Designing a nanobody against kynurenine formamidase

Target, kynurenine formamidase from Mucorales: MDITTHTFGAVDNPFKALDIYTPRTSTERTPLLVFIHGGAWRSEDKADHADLAEDLARKGFTVAAINYRLSLHEVPDQPPSVQHPAHIVDSLEAVEFLYRNPGRYDPSRIYLVGHSAGAHIAMMLVLDPTFKASYVRGIVGADGIYDIPLLVKTFPGYMDFIGQAFGLDKTKYLEASPVSKRASPIPPVLIVQSLEDTLIDVAQANAMANHLKSLNADVRLDTSVNGDHYEMLKTPEFVNLVTEFVREKERNC

Starting nanobody, numbered sequentially along its chain: QVQLQESGGGLVQAGGSLKLSCTASGLTIKYYNMGWFRQIARKKREFVASITGFRGDTNYLDSVKGRFIISRDDAKNTLYLQMNSLKPEDTAVYYCAAAKPFLSSTIVESYDYWGQGTQVTVSS

This is the structural model for those sequences.
Amino acid sequence: MDITTHTFGAVDNPFKALDIYTPRTSTERTPLLVFIHGGAWRSEDKADHADLAEDLARKGFTVAAINYRLSLHEVPDQPPSVQHPAHIVDSLEAVEFLYRNPGRYDPSRIYLVGHSAGAHIAMMLVLDPTFKASYVRGIVGADGIYDIPLLVKTFPGYMDFIGQAFGLDKTKYLEASPVSKRASPIPPVLIVQSLEDTLIDVAQANAMANHLKSLNADVRLDTSVNGDHYEMLKTPEFVNLVTEFVREKERNC
Amino acid sequence: QVQLQESGGGLVQAGGSLKLSCTASGLTIKYYNMGWFRQIARKKREFVASITGFRGDTNYLDSVKGRFIISRDDAKNTLYLQMNSLKPEDTAVYYCAAAKPFLSSTIVESYDYWGQGTQVTVSS
Repeated sequence: MDITTHTFGAVDNPFKALDIYTPRTSTERTPLLVFIHGGAWRSEDKADHADLAEDLARKGFTVAAINYRLSLHEVPDQPPSVQHPAHIVDSLEAVEFLYRNPGRYDPSRIYLVGHSAGAHIAMMLVLDPTFKASYVRGIVGADGIYDIPLLVKTFPGYMDFIGQAFGLDKTKYLEASPVSKRASPIPPVLIVQSLEDTLIDVAQANAMANHLKSLNADVRLDTSVNGDHYEMLKTPEFVNLVTEFVREKERNC
Repeated sequence: QVQLQESGGGLVQAGGSLKLSCTASGLTIKYYNMGWFRQIARKKREFVASITGFRGDTNYLDSVKGRFIISRDDAKNTLYLQMNSLKPEDTAVYYCAAAKPFLSSTIVESYDYWGQGTQVTVSS
């Protein structure tokens, strides 16, 4: 398996970089999976998820794990300079880099896999006309955030990271949420939610699935994967579910 | 099931040093805000030090800053607290704890998982 690192923006910016995991079996016809990490828009790195990327690559996919700029306090008591929609803009730039500069994969067969805050980003990339990556073939959201007003109503303490990423004006939270977006066409969507996740509950997955169904999208909600918020990514069941989804959609083309 | 197990407590003379360890099972400490708290008899648990998930940003109680060093070894799934220049006022039961990284790393209510505690006694 070959692992390579690429920059897709400023040469020395570690937040505009991605890793590509290319198994020896990959060809120009191999699907590309793009993993978009979570971390409340203020934490995590592509390298933190190398094990998942390798597990998916062992299923016969080329896998990219991307970074994006994080909402970090550069000055205490001041809002971060990086806030929504910068995370989505950078992720779009990364996916467009992969689309325009293919390695051993088929750029017409790109799937997004987003976890937590990364699921928010992934869904925005296919549902918001402003950011829509029209070449994306399918999307997986895992234990994701999709309805920000619902999230902060359910967990008021999450305003700590939501305010950091999106600002304090709550009237803007719905328009920043995939559940308010209506781009067309919508690629097939798999929503995965562990019922054991103590951080993000099933209400987020239900809200996203219901919205997509109301748009007559091809959507499946799966709650069979076990584990808490991060442990669910390490399960064979999650890797197998993603693999099954991609292979099914590739066969039906 | 999550288990946090502290070790390294004991009796030490004022001005001395101890190093506490906390080994975790059932969770990967890199993903969590990890903290040390202490409880002096008849008082509430007090925040001592924390290290955030992933990035590893550290925070300290003002009275231990410069004397105590929190660190973690991700490969061993082990949290440490190096305690230097110990004072009789540092005498307490010390607890290892874990919180999800979305929550505050310095507030006891943010911590869902707790060890059994280890006694540190500093003699004058």

All structures and binding outcomes here are computed rather than measured.

What do p.Leu27Val and p.Lys30Arg in the binder's CDR1 do? The variant scores about level with the starting design, which remains the current lead. Val27, like the leucine, only grazes target Glu231, and Arg30 preserves the positive charge and the salt bridge to target Asp48.

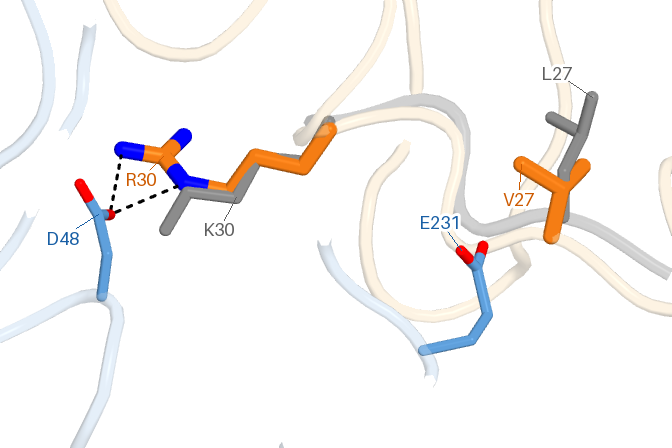
The swaps p.Lys30Arg and p.Leu27Val, with old side chains gray, new ones orange, and target Asp48 and Glu231 blue. Throughout, dashed lines are the polar contacts of just the one model drawn; the text goes by what most predictions agree on, which may be fewer bonds.

How does the binder fare with p.Gly26Val, p.Tyr31Lys and p.Phe54Leu? Predicted binding is far weaker. In the current lead, Gly26 brushes target Glu231, Tyr31 rests against target Tyr230 and Lys234, and Phe54 in CDR2 lies against target Glu44, Asp48 and Tyr230. The variant cannot be placed reliably, but losing both rings plausibly removes useful packing.

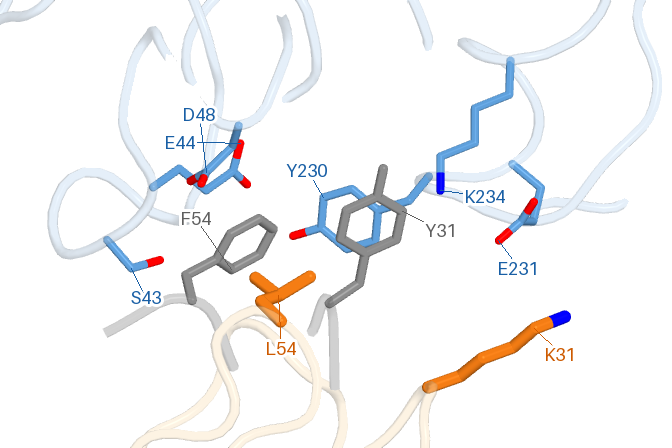
The swaps p.Phe54Leu and p.Tyr31Lys, with target Glu44, Asp48, Tyr230 and Lys234.

What about p.Tyr31Met with p.Phe54Thr? This variant scores below the current lead. Its position on the target is uncertain, though flexible methionine and small threonine may cover target Tyr230 less well than the aromatic rings do.

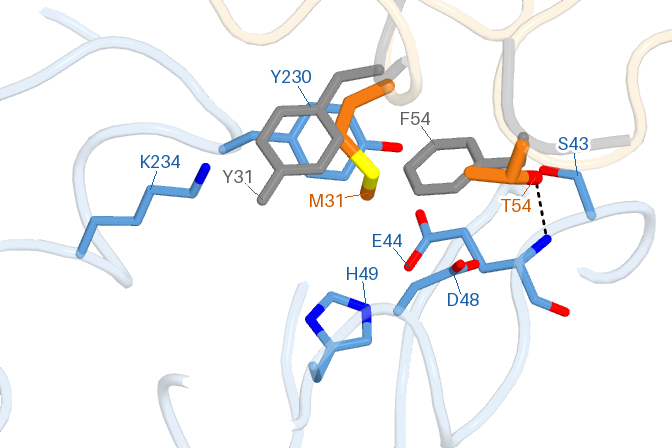
The swaps p.Phe54Thr and p.Tyr31Met, with target Glu44, Asp48, Tyr230 and Lys234.

What happens when p.Lys30Arg accompanies p.Lys100His in CDR3? Predicted binding is far stronger, and the variant becomes the current lead. Arg30 still pairs with target Asp48, while His100 stays against target Leu199 but gives up the lysine's hydrogen bond and packing with target Thr198. Binder Pro101 leaves target Tyr230 and gains a backbone hydrogen bond to target Arg42, and binder Leu103 settles against target Gly157. This resettling of CDR3 may explain the gain, though neither swap is tested alone.

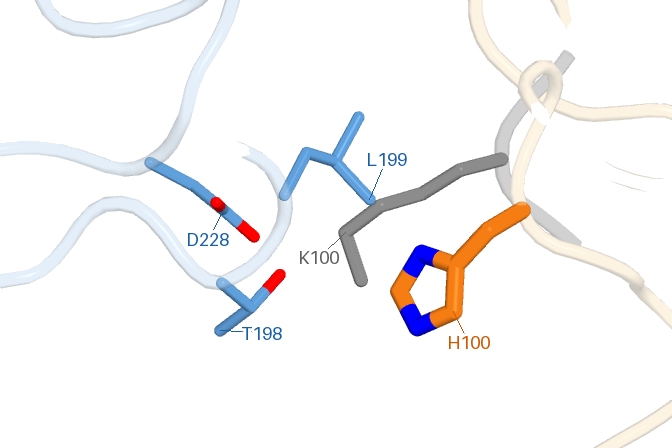
The swap p.Lys100His, with target Thr198, Leu199 and Asp228.

How do p.Phe54Asn and p.Ser104Tyr compare? The variant scores far below the current lead, and its modelled placement is unreliable. Small, polar asparagine probably cannot replace the ring against target Glu44, Asp48 and Tyr230. Tyrosine also adds bulk where binder Ser104 only skims target Asp160.

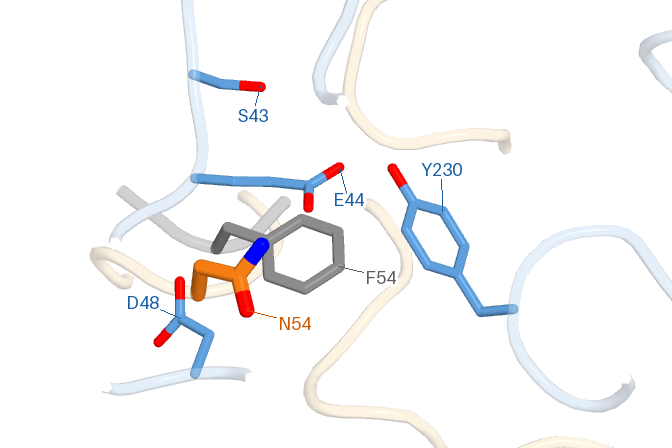
The swap p.Phe54Asn, with target Ser43, Glu44, Asp48 and Tyr230.

What follows from p.Phe54Leu with p.His100Pro? The pair is predicted to diminish binding greatly, and no dependable complex emerges. Leucine is hydrophobic but lacks the flat face of Phe54. Proline removes the histidine that touches target Leu199 and may restrict the CDR3 backbone.

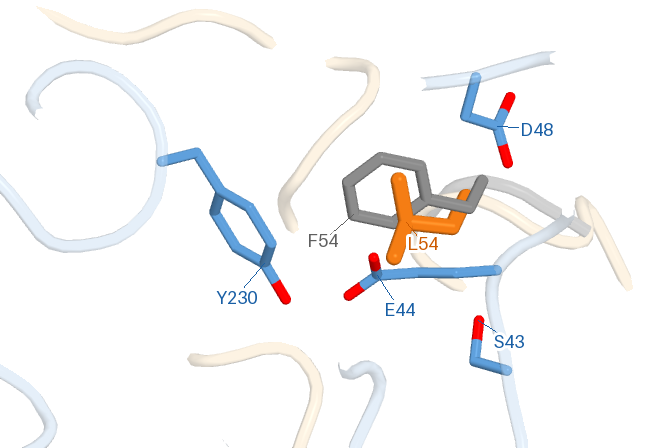
The swap p.Phe54Leu, laid onto the earlier design's pose, with target Glu44, Asp48 and Tyr230.

Where do p.Leu27Asp, p.Arg30Lys and p.Pro101Ile leave the binder? The variant scores above the current lead, and all three swaps carry forward. Ile101 lies against target Tyr230, whereas the proline touches target Leu199 and makes a backbone hydrogen bond to target Arg42. Position 27 has no lasting contact before or after, and Lys30 lacks the arginine's salt bridge in this model. The new hydrophobic packing may help, but its share cannot be separated out.

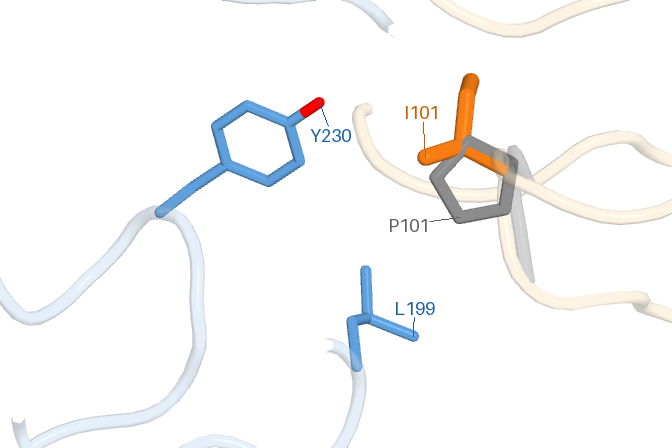
The swap p.Pro101Ile, with target Leu199 and Tyr230.

What is the effect of p.Tyr31Phe, p.Phe54Leu and p.Leu103Ile? Predicted binding is far weaker, with no trustworthy placement. In the current lead, Tyr31 hydrogen bonds to target Glu231 and Lys234, which a phenylalanine side chain cannot do. The variant also loses the Phe54 ring and alters the branching of Leu103, which fits against target Gly157 and Tyr158. Any of these could contribute.

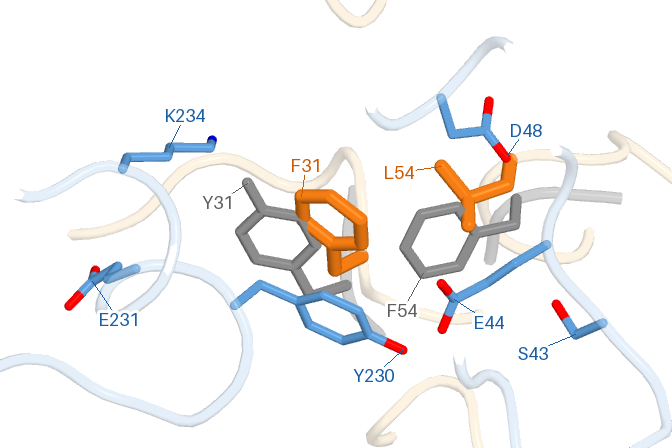
The swaps p.Phe54Leu and p.Tyr31Phe, with target Glu44, Asp48, Tyr230, Glu231 and Lys234.

What comes of p.Gly26Thr with p.His100Lys? The pair is predicted to boost binding, making this the current lead. Thr26, like the glycine, has no stable contact. Lys100 stays against target Leu199 and adds a hydrogen bond to the backbone of target Thr198. Elsewhere, binder Lys30 regains its salt bridge to target Asp48, and binder Gly53 gains a backbone hydrogen bond to target Ser43. These polar links may account for the gain. Since the opposite swap at 100 belongs to an earlier improvement, the preference there may depend on the surrounding sequence.

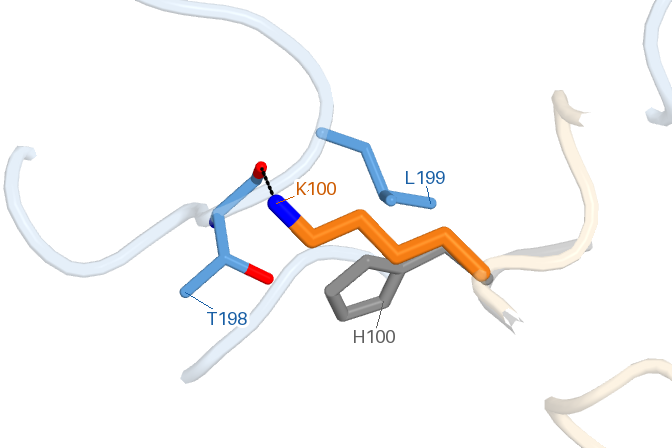
The swap p.His100Lys, with target Thr198 and Leu199.

How does the binder respond to p.Tyr31Met and p.Arg55Val? It scores far below the current lead. Met31 still touches target Tyr230 but loses the packing on target Glu231 and the hydrogen bonds to target Glu231 and Lys234. Val55 keeps the arginine's contact with target Ser43 but no longer reaches target Leu72. Both the tyrosine's hydroxyl and the arginine's length may matter.

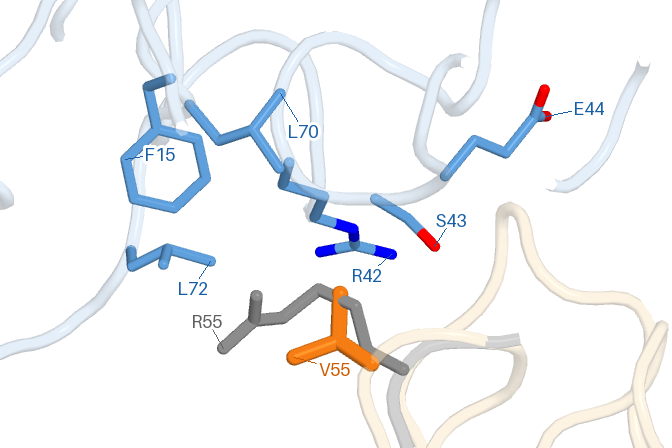
The swap p.Arg55Val, with target Arg42, Ser43, Leu70 and Leu72.

What do p.Phe54Val, p.Arg55Lys and p.Phe102Tyr do together? They are predicted to diminish binding sharply, leaving the new contacts uncertain. Binder Phe102 normally sits in a largely hydrophobic pocket of target Ala40, Tyr158, Phe161, Leu199, Ile200 and His229. Burying a hydroxyl there could be costly, although the two CDR2 swaps may matter as much.

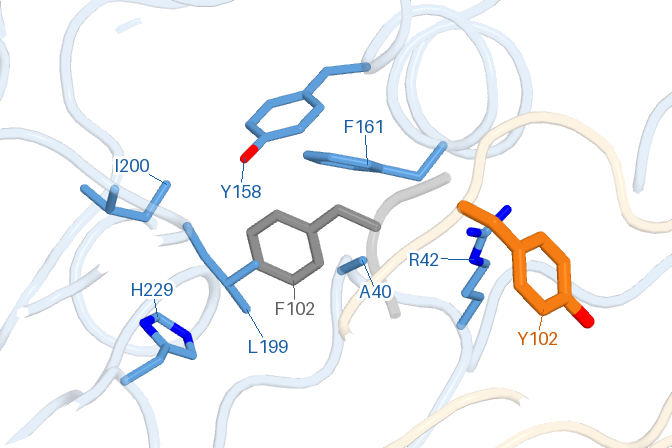
The swap p.Phe102Tyr, laid onto the earlier design's pose, with target Ala40, Tyr158, Phe161, Leu199 and His229.

And if p.Arg55Lys is paired with p.Phe102Met? Predicted binding is again far weaker, and the binder's position is unresolved. Methionine may fill the pocket less fully than a rigid ring. Lysine keeps the charge but may not match arginine's fit against target Ser43 and Leu72.

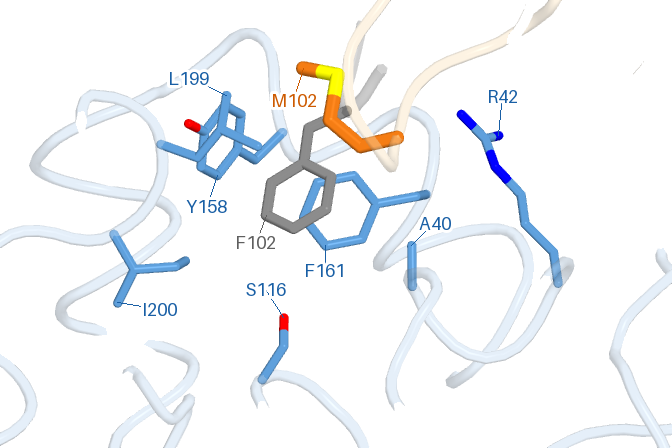
The swap p.Phe102Met, with target Ala40, Tyr158, Phe161, Leu199 and Ile200.

How does a variant with p.Gly53Gln, p.Phe54Asn and p.Lys100His perform? It scores far below the current lead. Gln53 hydrogen bonds to target Ser43 and Tyr230, where glycine has only its backbone bond to Ser43. Asn54 trades the ring's packing for hydrogen bonds to target Asp48 and the backbone of target Glu44. His100 keeps target Leu199 but loses the bond to target Thr198. Binder Lys30 still touches target Asp48 without a salt bridge, and binder Tyr31 loses its bond to target Glu231. The new hydrogen bonds apparently do not repay these losses.

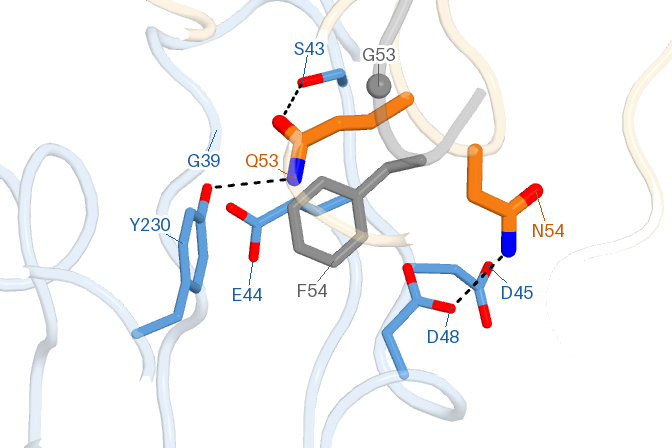
The swaps p.Phe54Asn and p.Gly53Gln, with target Ser43, Glu44, Asp48 and Tyr230.

What results from p.Asp57Ser, p.Leu103Phe and p.Tyr111Pro? Predicted binding is far weaker, with no reliable model of the complex. Phenylalanine may be too bulky where Leu103 meets target Gly157 and Tyr158. Binder Asp57 and Tyr111 make no consistent target contact, but proline at 111 could distort CDR3.

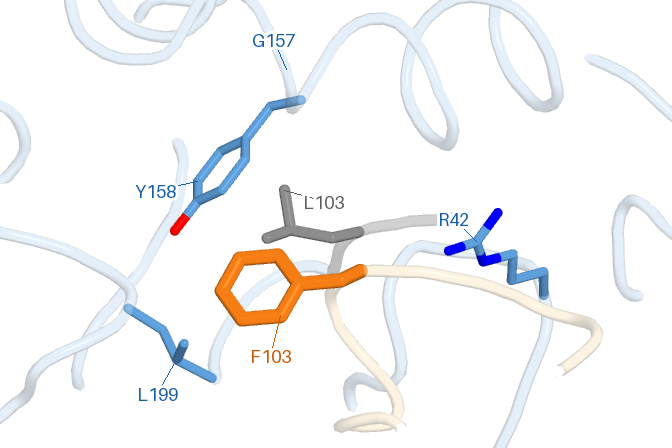
The swap p.Leu103Phe, with target Arg42, Gly157, Tyr158 and Leu199.

What about p.Phe54Trp, p.Ile101Leu and p.Leu103Tyr? The variant scores below the current lead. Trp54 keeps the phenylalanine's packing partners and adds a hydrogen bond to target Tyr230. Leu101 retains the backbone bond to target Arg42 that Ile101 makes in the current lead, and also touches target Tyr230. Tyr103 remains against target Gly157 and Tyr158. The contacts do not explain the decline.

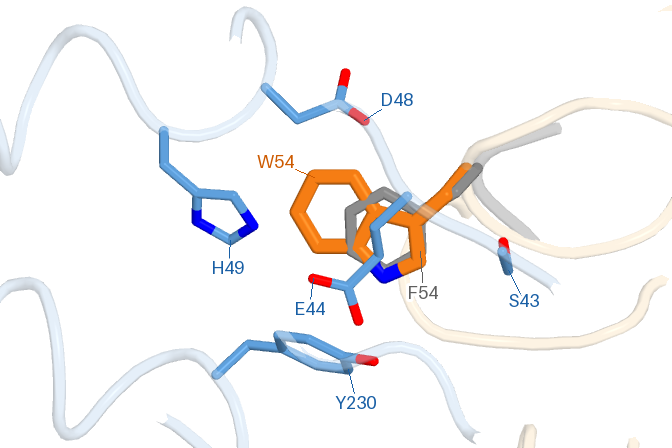
The swap p.Phe54Trp, with target Glu44, Asp48, His49 and Tyr230.

What happens with p.Arg55Gly and p.Ser104Arg? The pair is predicted to diminish binding greatly. Gly55 loses the contacts with target Ser43 and Leu72. Arg104 leans on target Asp160 in place of the serine's backbone hydrogen bond, with no salt bridge seen despite the opposite charges. Binder Tyr31 also loses its hold on target Glu231, suggesting that the disturbance spreads to CDR1.

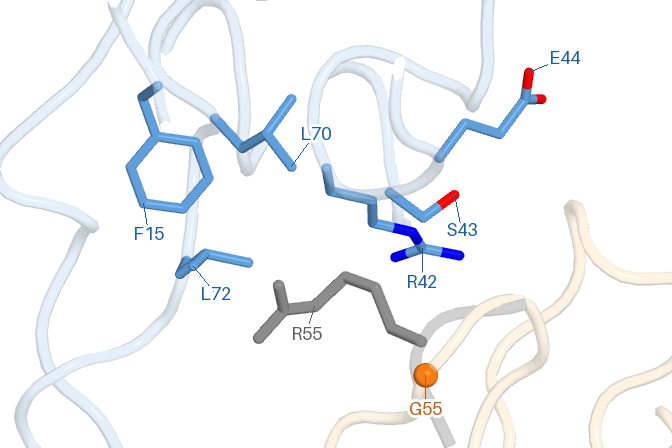
The swap p.Arg55Gly, with target Arg42, Ser43, Leu70 and Leu72.

The best design overall carries p.Gly26Thr, p.Leu27Asp and p.Pro101Ile, with positions 30 and 100 back at lysine. It scores far above the starting nanobody, and its interface is predicted with confidence.

Final sequence: QVQLQESGGGLVQAGGSLKLSCTASTDTIKYYNMGWFRQIARKKREFVASITGFRGDTNYLDSVKGRFIISRDDAKNTLYLQMNSLKPEDTAVYYCAAAKIFLSSTIVESYDYWGQGTQVTVSS

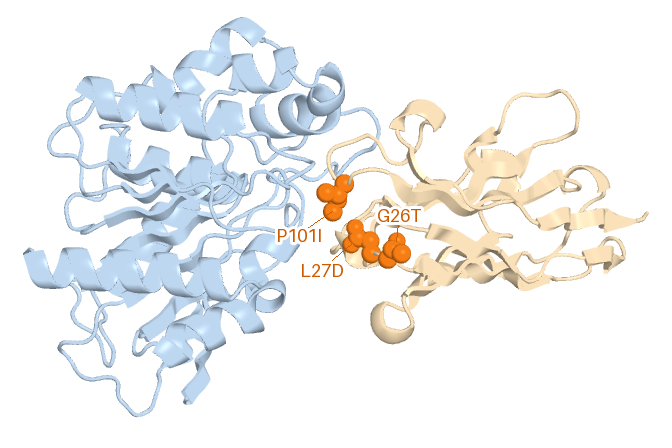
The whole final complex, with the target pale blue, the binder pale orange and side chains that differ from the start as orange spheres.

The predictions favor a binder built around three aromatic residues: Phe102 in the target's hydrophobic pocket, Phe54 against target Glu44, Asp48 and Tyr230, and Tyr31 against target Tyr230 with hydrogen bonds to target Glu231 and Lys234. Around these, they favor a positive charge at 30 for target Asp48, Gly53 beside target Ser43, and the long Arg55 reaching target Leu72. In CDR3, they favor lysine or histidine at 100 against target Leu199, Ile101 with a backbone bond to target Arg42, Leu103 against target Gly157 and Tyr158, and small Ser104 beside target Asp160. Contacts reveal no benefit from binder Thr26 or Asp27, and the latter even lies near the like-charged target Asp228.

Because the swaps come in groups, these preferences are inferences. Still, every variant that replaces binder Tyr31, Phe54, Arg55, Phe102, Leu103 or Ser104 scores lower. The predictions therefore favor keeping those side chains, avoiding extra bulk at 103 and 104, and not trading aromatic packing for added hydrogen bonds.